Q: The target is a DUF2218 domain-containing protein from Alphaproteobacteria: MSTIAAKVATPNGGKYVRQVCKHWSHKFEVEVEGDTGKVHFPSAVTTMAGDEEGIAIEITGEDKATLERLTEVVANHIDRFAFREGSLNYEWSWQ

The starting nanobody, numbered sequentially like the target, is: QVQLQESGGGLVQPGGSLRLSCAASGTTRPLLRMGWYRQAPGKERELVASITVFGETNYAESVEGRFTISRDNVKNTLYLQMNSLKPEDTAMYYCRDGVYPSWGQGTQVTVSS

The predicted pose of the binder on its target:
Amino acid sequence: MSTIAAKVATPNGGKYVRQVCKHWSHKFEVEVEGDTGKVHFPSAVTTMAGDEEGIAIEITGEDKATLERLTEVVANHIDRFAFREGSLNYEWSWQ
Amino acid sequence: QVQLQESGGGLVQPGGSLRLSCAASGTTRPLLRMGWYRQAPGKERELVASITVFGETNYAESVEGRFTISRDNVKNTLYLQMNSLKPEDTAMYYCRDGVYPSWGQGTQVTVSS
Repeated sequence: MSTIAAKVATPNGGKYVRQVCKHWSHKFEVEVEGDTGKVHFPSAVTTMAGDEEGIAIEITGEDKATLERLTEVVANHIDRFAFREGSLNYEWSWQ
Repeated sequence: QVQLQESGGGLVQPGGSLRLSCAASGTTRPLLRMGWYRQAPGKERELVASITVFGETNYAESVEGRFTISRDNVKNTLYLQMNSLKPEDTAMYYCRDGVYPSWGQGTQVTVSS
């Protein structure tokens, strides 16, 4: 098991977490509590928490190459909801 | 920036109990994962227990059944109930946020006759 994590600065973190979790609920098992969400991908689980300062993101799974690809998937989906802010800065790091 | 402050350490006899606390500040959102780590003199820092914002726990084999991790998501506070303490549990105990890999000063736990 490996974990890769990021935080992202944005005043709209709660909104984006809710939007991306709702989007993914059509394809995957998703658990939501307030502005915190958990998404079960086939080979990994991602959790996110958002507020007015930003988003914290974790992706956990067994295959590091899969987790690296999922960082791009997660970032790209959040960015689609955040298009008015321009690109968000994702500082991914292995835990 | 998230800041973590540990407390609750002390000197205790073998078989005794302690409860550690860790207060997180500098954010209003719940931390996704929090954990307790420990470092004995001359040894590497090791994970003791972790807990996610959804309450999923993980324990080091050496403490399972004796230690209980818990958290309060409203207060962003992490706890470690340590029962049946042994001399090998003697260490500096650190709280850590899984996203912010900074370390605090820690709280010393000493188990001695």

A: All structures and binding changes here are predictions, not measurements.

Q: The first round gives the nanobody alanine in place of Leu32 and glutamines in place of Phe54 and Glu56. Does predicted binding drop?

A: Yes, it drops, with no reliable pose. In the parent, the best design so far, Leu32 rests on target strand residues including Thr47, Ala49 and Ala56, Phe54 covers target Thr36 to Lys38, and Glu56 pairs with that lysine. Losing hydrophobic surface or charge could each be responsible.

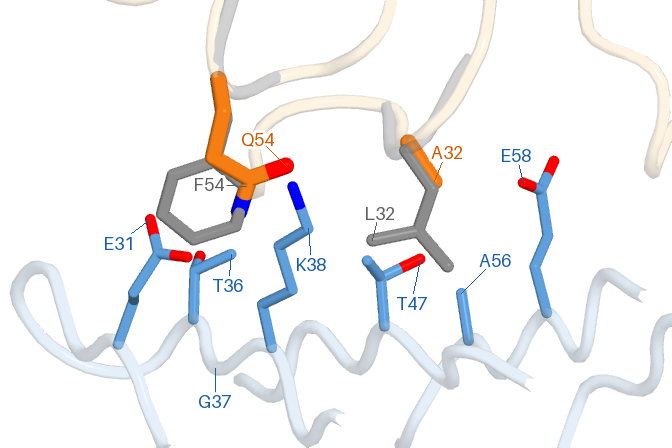
Alanine 32 and glutamine 54 overlaid on the parent's pose near target Lys38 and Thr47, with old side chains gray, new ones orange and target residues blue. Each close-up shows one of several predicted models, with close polar atoms joined by dashes; some don't hold up in repeat predictions, and the text doesn't count them.

Q: Does tyrosine in place of Gly98, in CDR3, weaken or strengthen the modelled association?

A: It weakens it. The glycine only grazes target Glu58 and Gln95, and the variant has no dependable pose, so the contacts leave the loss unexplained.

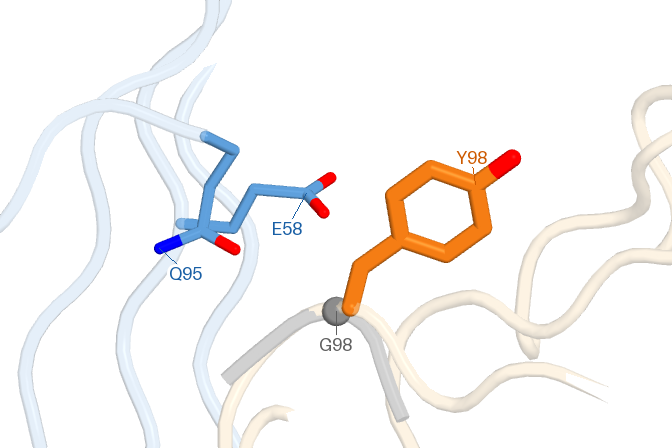
Tyrosine in place of Gly98, near target Glu58 and Gln95.

Q: Which way does predicted affinity shift with tyrosine in place of Leu32, asparagine in place of Arg33 and glutamine in place of Val53?

A: Downward, and the pose is uncertain. Asparagine cannot keep Arg33's salt bridge to target Glu58, tyrosine may crowd Leu32's site, and glutamine puts a polar group where Val53 meets target Thr36. Their effects cannot be separated.

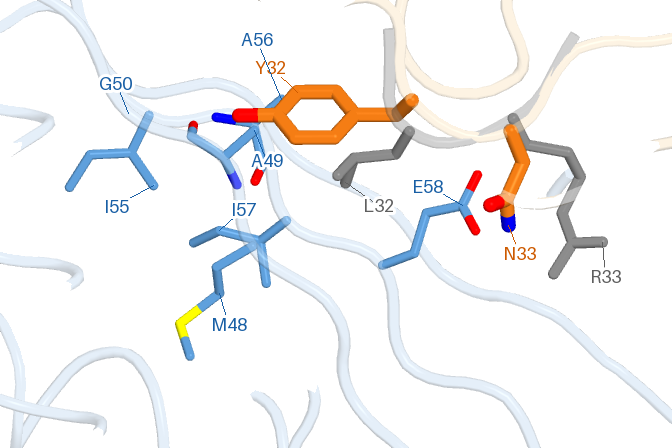
Tyrosine 32 and asparagine 33 overlaid on the parent's pose near target Ala49, Ala56 and Glu58.

Q: How would glutamate in place of Arg29, in CDR1, change the interaction?

A: It is predicted to weaken it, leaving no trustworthy pose. Arg29 lies along target Ala49 to Asp51 and makes a backbone hydrogen bond to that aspartate. A negative side chain there is probably repelled.

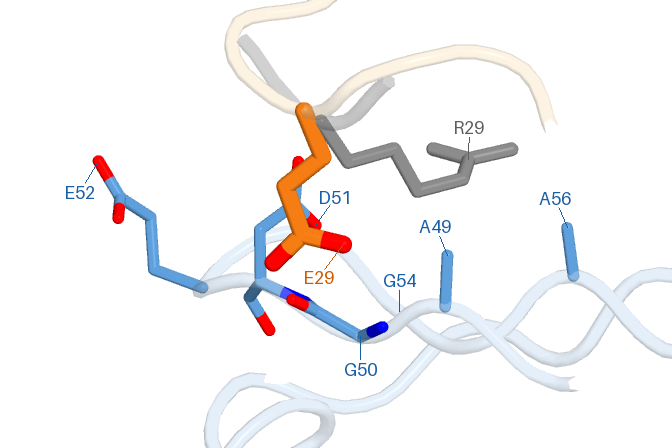
Glutamate in place of Arg29, overlaid on the parent's pose near target Asp51 and Glu52.

Q: Is glutamine in place of Gly98 likely to harm binding?

A: Yes, it is predicted to be harmful. The pose is again unresolved, and glycine's faint contacts offer no explanation.

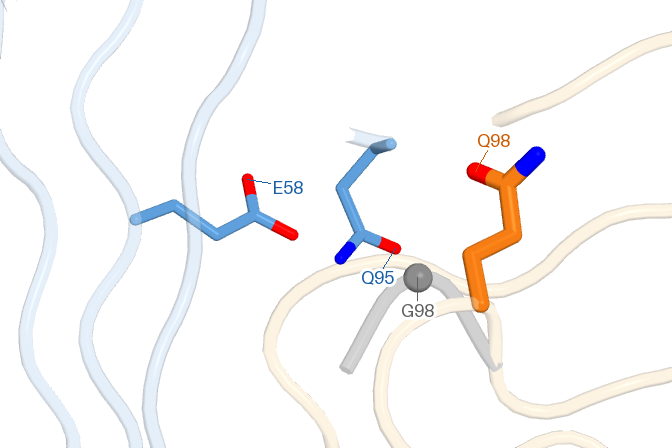
Glutamine in place of Gly98, near target Glu58 and Gln95.

Q: Does leucine in place of Gly98 make this a weaker binder?

A: No, a stronger one by prediction, and it becomes the parent. Leucine has no lasting target contact itself, but Arg29 gains a salt bridge to target Asp51, while Tyr100 gains packing on target Ala5 and a hydrogen bond to the backbone of target Ala6. The effect seems indirect, perhaps through loop shape.

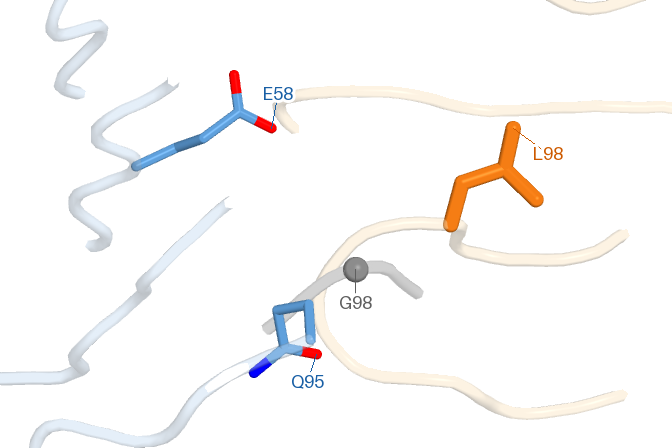
Leucine in place of Gly98, near target Glu58 and Gln95.

Q: Take histidine in place of Pro30, glutamate in place of Tyr100 and serine in place of Pro101. Does predicted binding fall?

A: No, it climbs, and all three are carried forward. Where proline hardly reached the target, His30 lies against target Glu33 and Thr36, hydrogen bonding to the threonine. Glu100 trades tyrosine's packing and backbone bonds along target Ala5 to Lys7 for contact with the lysine alone, including a salt bridge. Ser101, like proline, only brushes target Gln95. Either new polar pairing might help, but neither is isolated here.

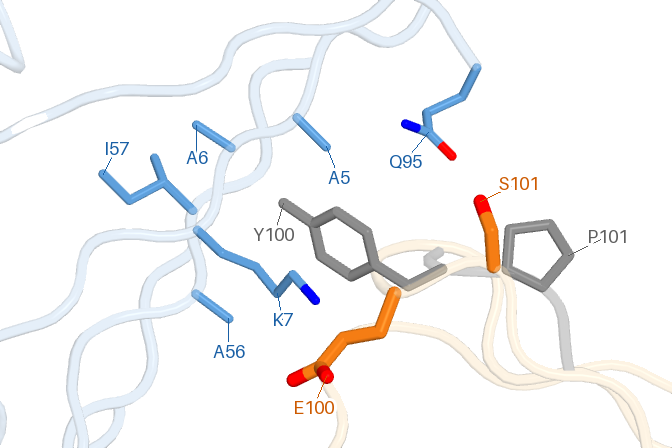
Glutamate 100 and serine 101, near target Ala6, Lys7 and Gln95.

Q: Does histidine in place of Arg33 weaken or strengthen the association?

A: It weakens it in the prediction. Histidine touches and hydrogen bonds to target Glu58, but the salt bridge is gone, and Phe54 loses contact with target Val32. A shorter, mostly neutral side chain seems a poorer partner for that carboxylate.

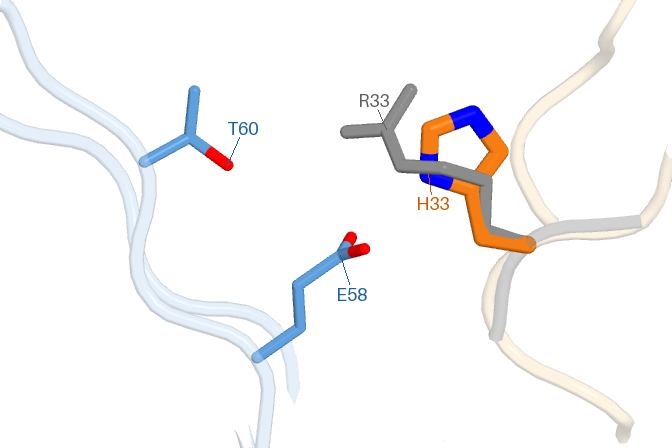
Histidine in place of Arg33, near target Glu58 and Thr60.

Q: Where does affinity go with arginine in place of Thr28, tyrosine in place of Glu100 and leucine in place of Ser101?

A: Sharply downward, as modelled. Arg28 keeps a hydrogen bond to target Asp51, through the backbone, and adds a salt bridge to target Glu52. Tyr100 lies on target Ala6, Lys7 and Ala56 but cannot pair charges with the lysine. Leu101 stays peripheral, and Val99 loses contact with target Glu58. The missing lysine bridge is a plausible cause, though the edits come together.

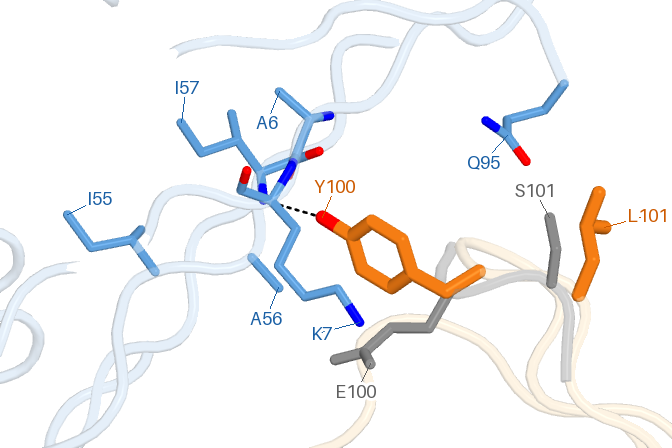
Tyrosine 100 and leucine 101, near target Lys7, Ala56 and Gln95.

Q: What would tyrosines in place of His30 and Leu32, with valine in place of Phe54, do to the interaction?

A: They are predicted to weaken it greatly, with no credible pose. Histidine's bond to target Thr36 is at risk, tyrosine may be too bulky at 32, and valine offers much less surface than Phe54's ring. Any of these could contribute.

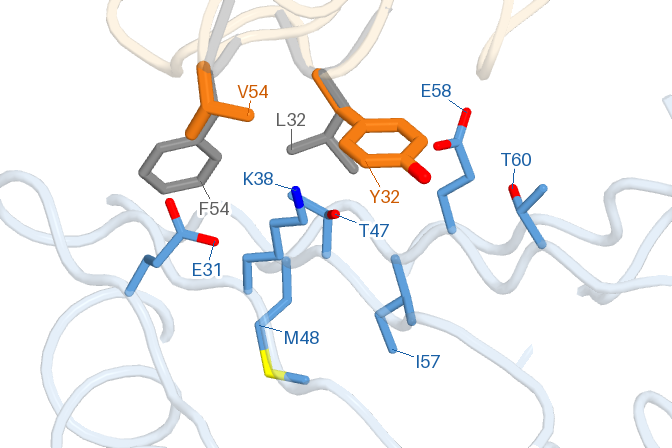
Tyrosine 32 and valine 54 overlaid on the parent's pose near target Lys38, Thr47 and Glu58.

Q: Are tyrosine in place of Thr27, leucine in place of His30 and tryptophan in place of Glu56 likely to be harmful?

A: Yes, very harmful by prediction, and the placement is uncertain. Thr27 only skims target Asp51, but leucine cannot supply histidine's hydrogen bond, nor tryptophan the salt bridge to target Lys38. Those losses may share the blame.

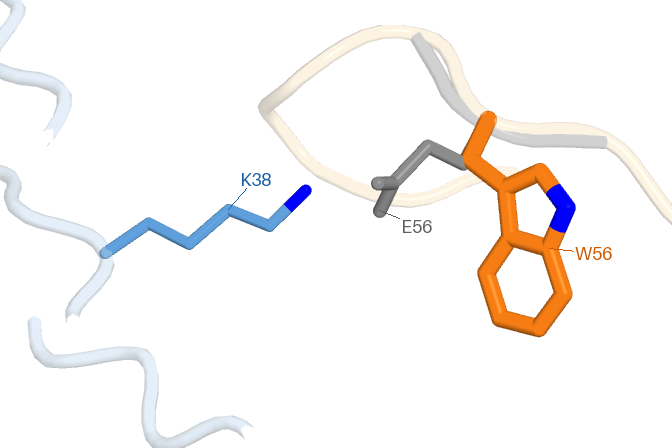
Tryptophan in place of Glu56, overlaid on the parent's pose near target Lys38.

Q: Does histidine in place of Phe54, in CDR2, make a weaker binder?

A: Yes, a much weaker one is predicted, without a reliable pose. Phenylalanine spreads across target Glu31, Val32, Thr36, Gly37, Lys38 and Thr47. A smaller, polar ring probably covers this patch less well.

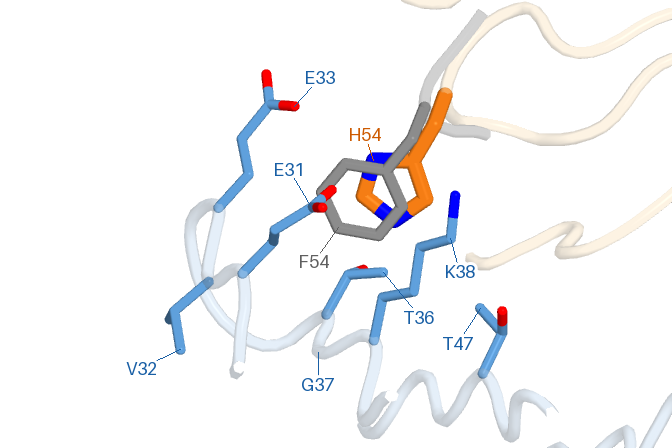
Histidine in place of Phe54, near target Thr36, Gly37, Lys38 and Thr47.

Q: With alanine in place of Val53, does modelled binding drop?

A: Yes, steeply. Valine presses on target Thr36, whereas alanine scarcely reaches it or target Glu33. The two lost methyl groups apparently fill an important gap.

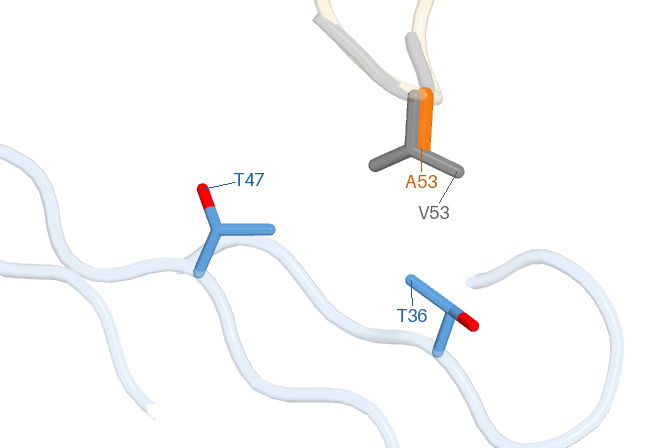
Alanine in place of Val53, near target Thr36 and Thr47.

Q: Does glycine in place of Leu32 weaken or strengthen the association?

A: It weakens it greatly in the prediction, and no firm pose emerges. Leucine covers target Thr47 to Ala49, Ala56 and Ile57. Glycine probably leaves that surface bare and may loosen CDR1.

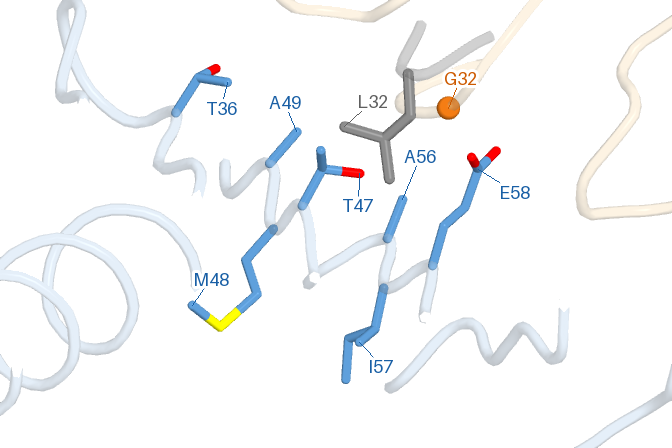
Glycine in place of Leu32, near target Thr47, Ala49 and Ala56.

Q: Which way does glycine in place of Glu100 move predicted affinity?

A: Far downward. The salt bridge to target Lys7 disappears, leaving only a glancing contact. Thr28 and Arg29 also lose their hydrogen bond and salt bridge, respectively, to target Asp51, and His30 leaves target Glu33. This suggests the glutamate helps position the whole nanobody.

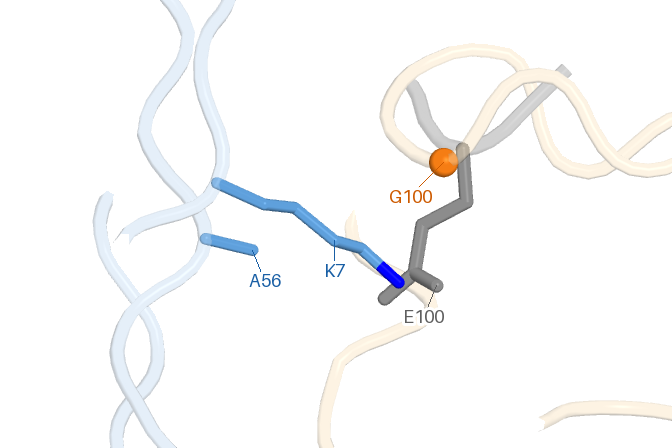
Glycine in place of Glu100, near target Lys7 and Ala56.

Q: How would valine in place of Leu32 change the interaction?

A: It is predicted to strengthen it, and the edit is kept. Valine retains target Thr47, Ala49 and Ala56, exchanging Met48 and Ile57 for Glu58. The nanobody's Glu56 now also packs against target Lys38, and Val99 moves from target Glu58 to Ala5 and Ala56. A compact hydrophobic group may let the neighbouring loops settle better.

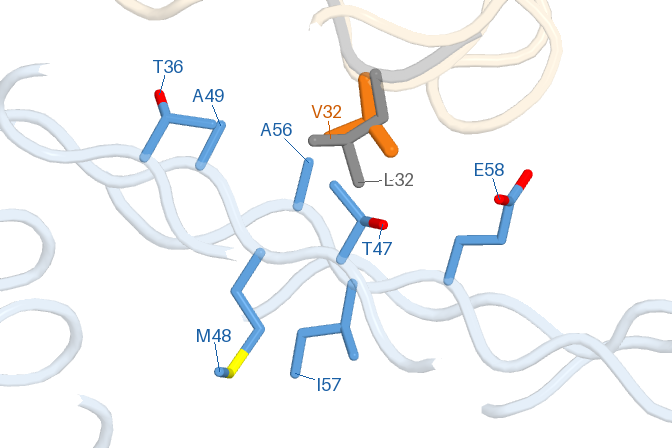
Valine in place of Leu32, near target Thr47, Ala49, Ala56 and Glu58.

Q: Which design is best overall?

A: The one carrying His30, Val32, Leu98, Glu100 and Ser101. It has a confidently modelled interface and is predicted to bind far better than the start: QVQLQESGGGLVQPGGSLRLSCAASGTTRHLVRMGWYRQAPGKERELVASITVFGETNYAESVEGRFTISRDNVKNTLYLQMNSLKPEDTAMYYCRDLVESSWGQGTQVTVSS

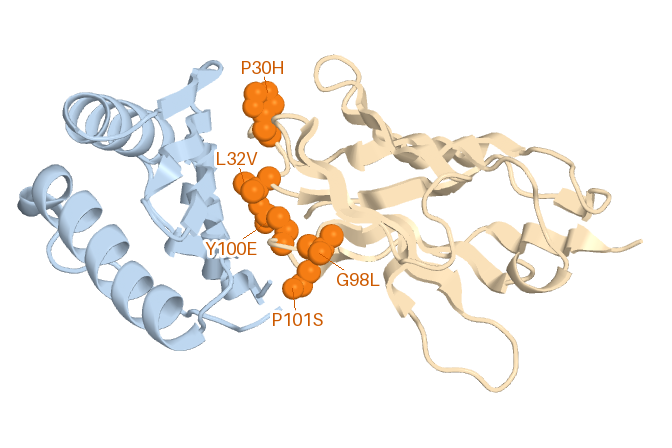
The final complex, with the target pale blue, the nanobody pale orange and changed side chains as orange spheres.

Q: What does this target want from a binder?

A: The predictions favor hydrophobic cover over its strands: valine at nanobody position 32 on target Thr47, Ala49 and Ala56, with Val53 and Phe54 around target Thr36. They also favor complementary charges, with Arg29 and Arg33 facing target Asp51 and Glu58, and Glu56 and Glu100 facing target Lys38 and Lys7. Thr28 and His30 supply hydrogen bonds, though His30 and Glu56 are never edited alone. At 98, leucine is preferred to tyrosine or glutamine, apparently indirectly.

The predictions disfavor removing the side chain at 32 or 100, shrinking Val53, making position 54 polar, and reversing or neutralizing the paired charges.